Student: The target is a DUF3052 domain-containing protein: MPRTIAEKLQIRPNTEVLFGPSTPEQRALLDPLPEGVILVDGIDRDTSDVAVMFARNRDELDALLIGTFPLFTTPKAIWIGYPKGNKADINRDSIWERAEEVGWTLNGNVSLSDTWSSVRLKRQD

The starting nanobody, numbered sequentially along its chain, is: EVQLVESGGGLVQPGGSLTLSCAASGFTVSNYNMAWYRQAPGKKRELVAYITENGGTFYMKSVKGRFTISRDNAKNSVYLQMNSLRAEDTAVYYCAAFARSTAHFYWGQGTLVTVSS

The predicted pose of the binder on its target:
Amino acid sequence: MPRTIAEKLQIRPNTEVLFGPSTPEQRALLDPLPEGVILVDGIDRDTSDVAVMFARNRDELDALLIGTFPLFTTPKAIWIGYPKGNKADINRDSIWERAEEVGWTLNGNVSLSDTWSSVRLKRQD
Amino acid sequence: EVQLVESGGGLVQPGGSLTLSCAASGFTVSNYNMAWYRQAPGKKRELVAYITENGGTFYMKSVKGRFTISRDNAKNSVYLQMNSLRAEDTAVYYCAAFARSTAHFYWGQGTLVTVSS
Repeated sequence: MPRTIAEKLQIRPNTEVLFGPSTPEQRALLDPLPEGVILVDGIDRDTSDVAVMFARNRDELDALLIGTFPLFTTPKAIWIGYPKGNKADINRDSIWERAEEVGWTLNGNVSLSDTWSSVRLKRQD
Repeated sequence: EVQLVESGGGLVQPGGSLTLSCAASGFTVSNYNMAWYRQAPGKKRELVAYITENGGTFYMKSVKGRFTISRDNAKNSVYLQMNSLRAEDTAVYYCAAFARSTAHFYWGQGTLVTVSS
């Protein structure tokens, strides 16, 4: 059986997922969710198992990599969803380059839909 | 109702120094990650430096060693000390605040720095 998108992102049953503000289309990318999954917003919770956030352009990417993600303490997997194709200011290569500059590396990639992809971030140290 | 107001820009000669200030209202700067960006004519806006709510700092390679970001929580303000200024530092400088839980930004109006003989 092929794995669902949520399973590919390492979202497990009965866990919390830190999920940023999103459009209905972005939220639907995670369906179906495993049983008992709770989506939360706010890094203050310190209880999330996986984080999934979206960036559409370089400014939003910088906010995540430099501002938000360094504050995380609990997620075992941290994902950035980004637009596919020539519609966006950023792509996998530019995300990788920026991530390396600011103390992250990429260690996974999951297609979310025809129009969205994602990369997994890992601290360099 | 959130507002960031930059000040301290101006004309300065190469090798000179300038201090930019960013006063915040509508939120407490110590609860946010704060940054300086700049935009030179004809170029995209680029990150210069940031300071996290825990006081960690980061500088882009082009300014590291010359610029210092700092925060004064009592004045609800963020600063950029710019030393050894070069012509390529000429830009409009923007203060930005990153929402703690998401990739949302708040931006100031910008202050112009011109480095010219």

Every structure and outcome here is a model's prediction, not a lab measurement.

The first step changes binder E53, in CDR2, which rests against target L71. Is E53M harmful or helpful to the complex?

Tutor: Helpful, the model predicts. M53 still touches target L71, and binder R100 now joins it. A leucine probably suits nonpolar methionine better than charged glutamate. This becomes the parent sequence, the best so far, on which we build.

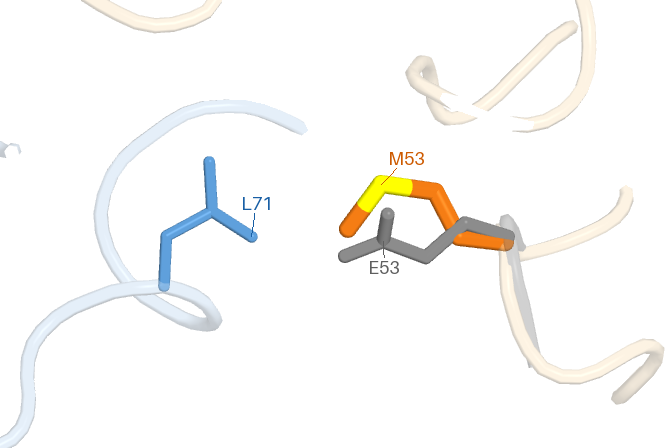
E53M beside target L71, with the old binder laid onto the new pose, the old side chain gray, the new one orange and the target residue blue. Only one of the repeated predictions is pictured each time, with dashes for its possible hydrogen bonds; a bond that most other predictions lack is treated as absent in the text.

Student: In CDR3, binder S101 only grazes target P21, D41 and I43. Can S101L be regarded as beneficial?

Tutor: No, it is predicted to be detrimental, so the parent sequence stays. The leucine settles against target G42 and I43, contacts that don't explain the loss.

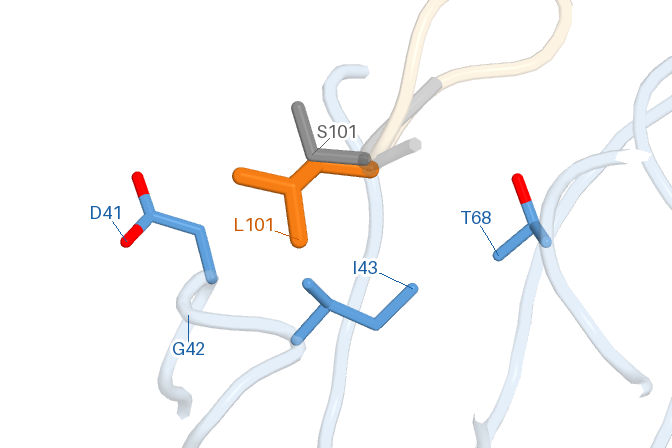
S101L with target D41, G42, I43 and T68.

Student: Binder F105, also in CDR3, lies against target D59 and A63. Comment on whether F105I favours or disfavours binding.

Tutor: It strongly favours predicted binding, and we keep it. I105 touches the same helical residues, while the backbone of binder R100 gains a hydrogen bond to target T68. A more compact hydrophobic side chain may let the loop seat better.

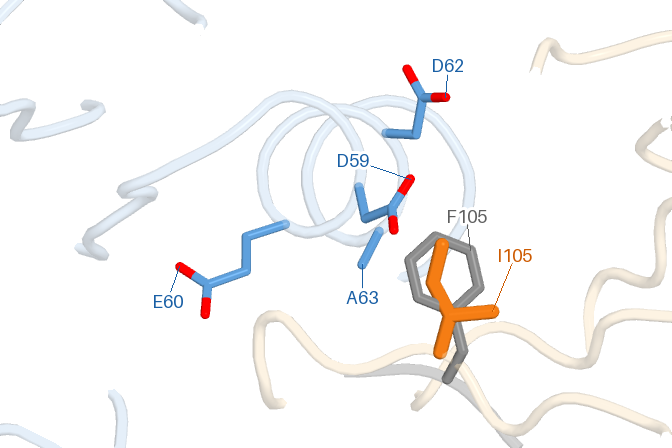
F105I with target D59, E60, D62 and A63.

Student: Binder F98 covers target D62, A63, I66 and G67. The backbones of binder A99 and R100 hydrogen-bond to target T68, and R100 touches target L71. Tag F98I/A99S/R100P as better, worse or tie.

Tutor: Worse, by a large predicted margin, so we discard it. I98 loses target D62 and S99 has no steady contact, although P100 keeps the arginine's partners and adds target I43. Binder A103 also leaves target E60 and L64. The loop may be reshaped, but no single change can be blamed.

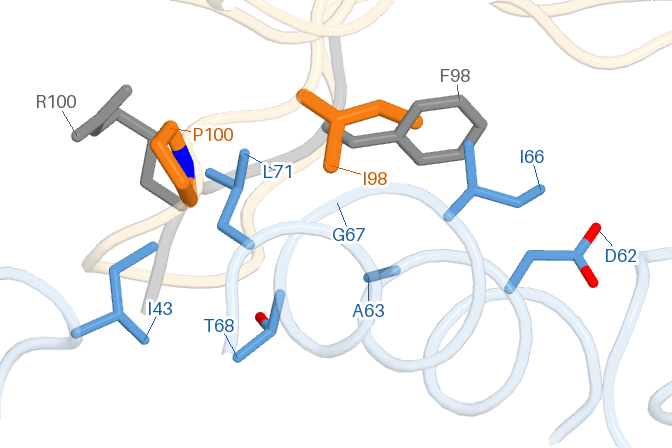
R100P and F98I with target I43, A63, I66, T68 and L71.

Student: Besides those R100 contacts, binder S101 touches target I43, and binder T102 meets target P21 and bonds through its backbone to target T68. What happens with R100F/S101L/T102S?

Tutor: Predicted binding improves, giving a new parent sequence. F100 nestles among target G42, I43, T68, L71 and F72. L101 reaches target L18, D41 and M53 and makes a backbone hydrogen bond to T68, while S102 makes little contact. The loop seems to cover a largely hydrophobic patch. Since S101L alone is harmful earlier, its effect may depend on its neighbours.

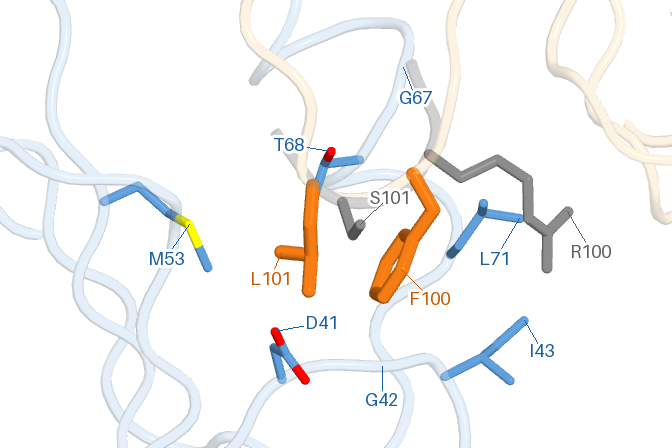
R100F and S101L with target D41, I43, M53, T68 and L71.

Student: With binder L101 against target L18, D41, M53 and T68, is L101F harmful or helpful?

Tutor: Neither; it is modelled as roughly neutral, and leucine stays. The ring adds target F19 and G20 and the backbone bond to T68 survives, so extra bulk apparently buys little.

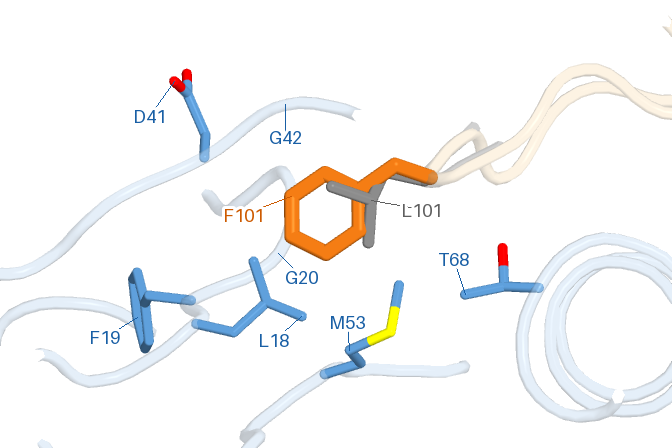
L101F with target L18, F19, G20, M53 and T68.

Student: Binder T52 skims target P70 and L71, binder L101 sits as before, and binder A103 touches target E60. Is T52I/L101T/A103Y beneficial?

Tutor: No, it is computed to be severely detrimental and is dropped. I52 meets target P70 and Y103 reaches target G20, P21, M53 and L64, but T101 merely brushes target P21, without the T68 bond. Losing that anchor may matter, though the changes aren't separated here.

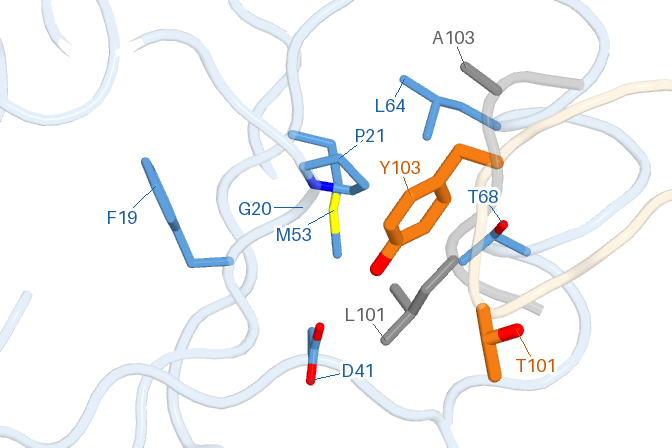
A103Y and L101T with target G20, P21, M53, L64 and T68.

Student: Binder N33, in CDR1, hydrogen-bonds to the backbone of target I66 and touches G67 and L71. Binder M53 also touches that leucine. Does N33Q/M53Q favour or disfavour binding?

Tutor: It heavily disfavours predicted binding, so neither is kept. Both glutamines retain the old partners, leaving the drop unexplained by contacts. Extra length at 33 or polarity at 53 might be responsible.

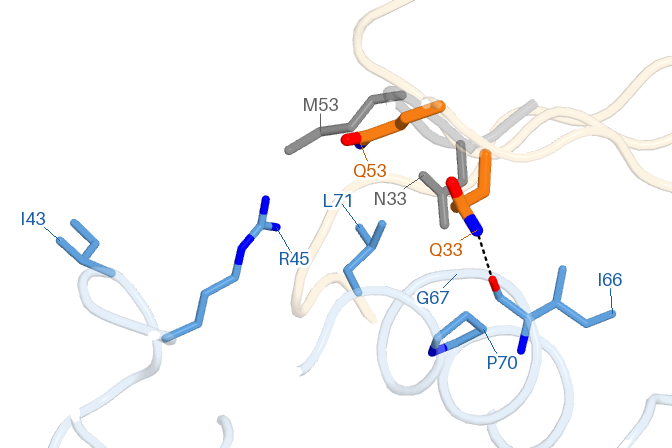
N33Q and M53Q with target I66, G67, P70 and L71.

Student: L101G removes the binder side chain that meets target L18, D41, M53 and T68. Better, worse or tie?

Tutor: A predicted tie, leaving the parent sequence unchanged. Glycine retains only the backbone hydrogen bond to target T68. Leucine, phenylalanine and glycine all share that bond, suggesting it matters more than side-chain size.

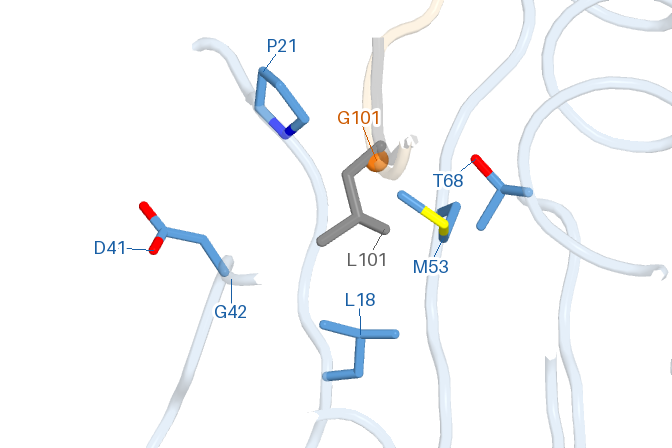
L101G with target L18, D41, M53 and T68.

Student: Binder Y50, in CDR2, leans on target I66 and P70. What happens if we go with Y50L?

Tutor: Modelled binding gets much weaker, so tyrosine stays. Leucine holds target I66 but loses P70. The tyrosine's longer reach and flat ring may fit this helical surface better.

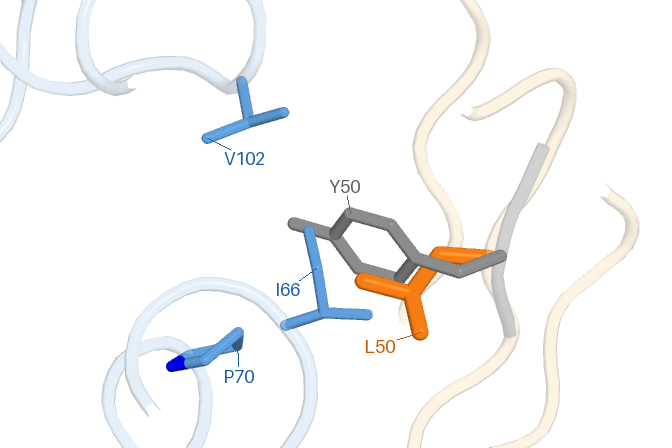
Y50L with target I66, P70 and V102.

Student: Binder N33 engages target I66, G67 and L71, binder N54 hardly reaches L71, and binder L101 keeps its patch and its bond to target T68. Is N33L/N54W/L101I harmful or helpful?

Tutor: Very harmful in the prediction, and we discard it. The model cannot place this binder reliably, so there are no trustworthy contacts to explain why.

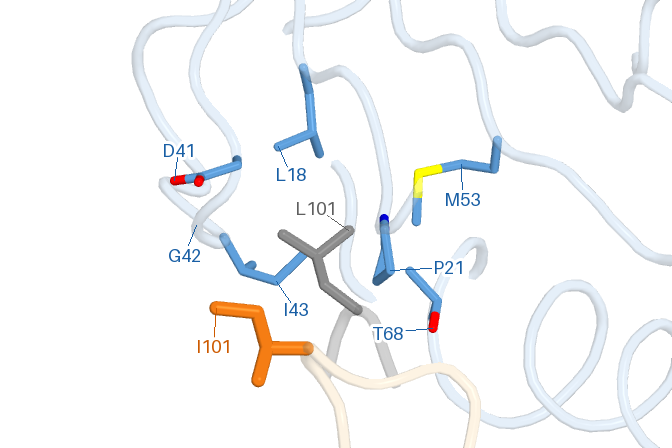
L101I with target L18, D41, M53 and T68.

Student: Binder A103 touches only target E60. Can A103Y alone be regarded as beneficial?

Tutor: No, it is predicted to be inconsequential and isn't kept. Tyrosine adds target P21, F54 and L64, with a hydrogen bond to the F54 backbone, yet gains nothing overall. The earlier T52I/L101T/A103Y loss therefore probably involves the other changes or their combination.

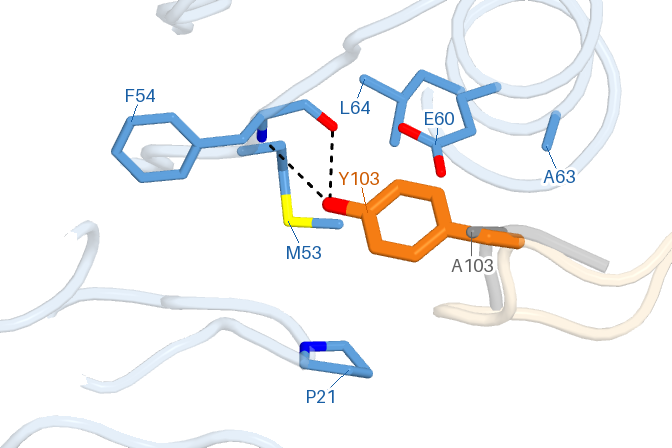
A103Y with target P21, F54, E60 and L64.

Student: Binder Y50 spans target I66 and P70, and binder F100 contacts target G42, I43, T68, L71 and F72. Comment on whether Y50T/F100A favours or disfavours binding.

Tutor: It disfavours computed binding, so both rings stay. T50 loses target P70, and A100 only skims the surface. Lost hydrophobic contact is a plausible cause, though it doesn't explain why Y50L alone costs more.

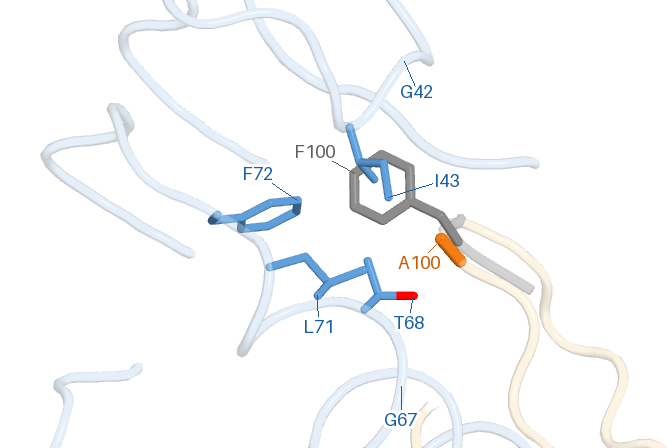
F100A with target G42, I43, T68, L71 and F72.

Student: Binder F98 rests on target A63, I66 and G67, and binder A103 on target E60. How would you tag F98A/A103T: better, worse or tie?

Tutor: Better, as predicted, and it becomes the parent sequence. A98 keeps target A63 and I66, while T103 touches target E60 and L64. Binder framework residue Y37 trades its hydrogen bond to target D62 for packing against D62 and I66, and binder L47 and Y50 leave I66. Removing the ring may let the helix settle differently, but either change could supply the gain.

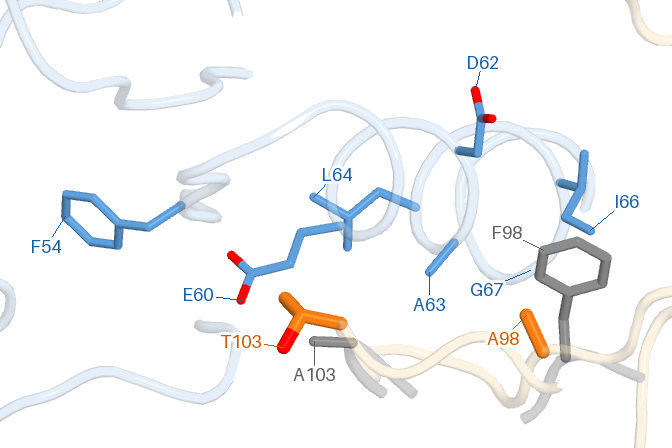
F98A and A103T with target E60, A63, L64, I66 and G67.

Student: Binder I105 now contacts target D59, D62, A63 and I66. What happens with I105K?

Tutor: Predicted binding gets far weaker, with no dependable placement of the binder, so isoleucine stays. Despite the nearby aspartates, this site probably needs compact nonpolar packing, and burying a charge is costly.

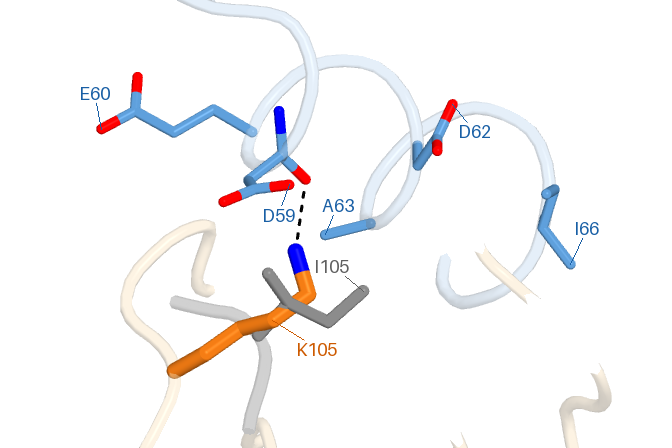
I105K with target D59, D62, A63 and I66.

Student: Binder T103 lies against target E60 and L64. Is T103P harmful or helpful?

Tutor: Neither, according to the model, and threonine remains. Proline loses target L64, while binder L47 and Y50 regain target I66. Such small shifts may cancel out.

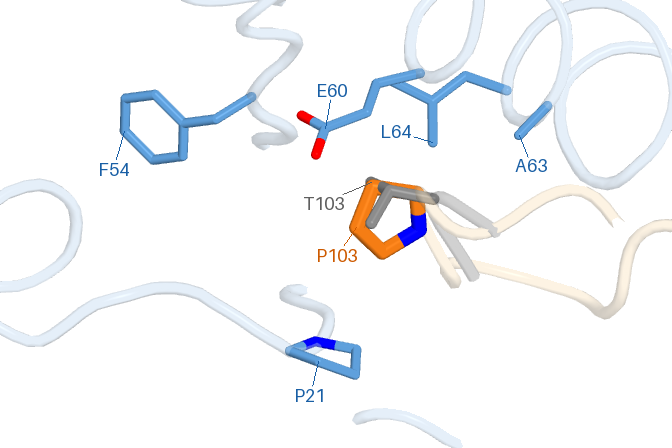
T103P with target E60, A63 and L64.

Student: Binder F58, in CDR2, touches target E101 and V102, while binder A99 grazes target G67 and T68. Is F58R/A99Q beneficial?

Tutor: No, its computed effect is negligible, so the parent sequence stands. R58 keeps target V102 and hydrogen-bonds to the backbone of target E101, while Q99 remains peripheral. Arginine's long stem may substitute for the ring.

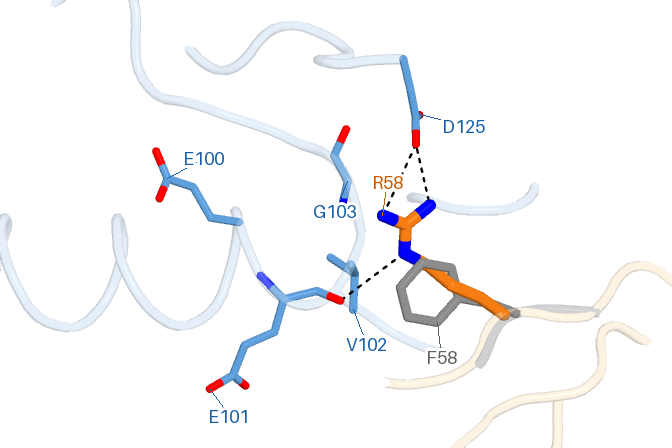
F58R with target E101, V102 and G103.

Student: Binder Y50 touches target P70; binder F100 meets target L18, I43, T68 and L71; and binder L101 meets target L18, D41, M53 and T68. Does Y50F/F100M/L101I favour or disfavour binding?

Tutor: It disfavours predicted binding and is dropped. F50 adds target I66 and V102, but M100 keeps only target I43 and L71, and I101 only target L18 and the backbone bond to T68. A poorer CDR3 fit may be responsible, though the missing tyrosine hydroxyl could also matter.

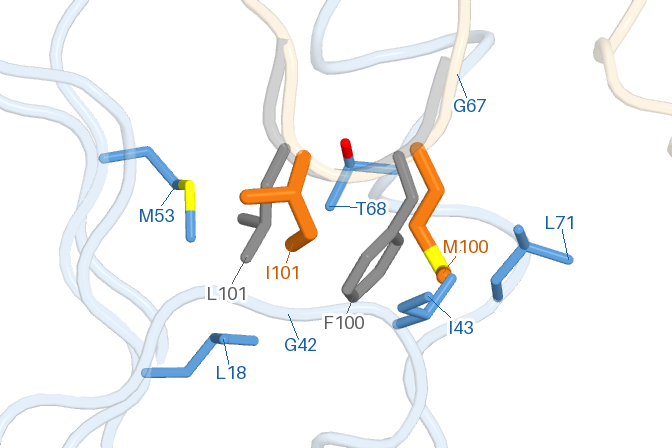
L101I and F100M with target L18, I43, M53, T68 and L71.

Student: Which design comes out best overall?

Tutor: The one carrying E53M/F98A/R100F/S101L/T102S/A103T/F105I, predicted to be far better than the start, with a confidently modelled interface.

Its sequence is: EVQLVESGGGLVQPGGSLTLSCAASGFTVSNYNMAWYRQAPGKKRELVAYITMNGGTFYMKSVKGRFTISRDNAKNSVYLQMNSLRAEDTAVYYCAAAAFLSTHIYWGQGTLVTVSS

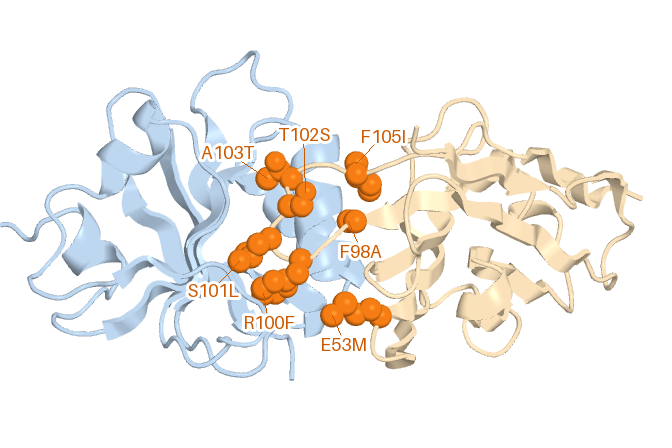
The whole final complex, with the target pale blue, the binder pale orange and side chains that differ from the start as orange spheres.

Student: What does this target want from a binder?

Tutor: The predictions favour a well-fitted, largely hydrophobic CDR3. The clearest case is compact isoleucine at binder 105, against the target helix from D59 to I66. They also favour phenylalanine at binder 100, beside target I43 and L71, and alanine at 98 with threonine at 103, although those gains come from grouped changes. At binder 101, the backbone bond to target T68 appears more important than bulk.

Outside CDR3, they favour tyrosine at binder 50 against target P70, and methionine over glutamate at 53, though it isn't among the final design's main contacts. Binder N33, bonded to the target backbone at I66 and G67, seems worth keeping, but is never changed alone. Binder positions 58 and 103 look tolerant.

They argue against lysine at binder 105 and leucine at 50, and suggest caution with threonine or isoleucine at 101, which appear only in losing combinations. Simply adding contact with a larger ring at 101 or 103 brings no predicted gain.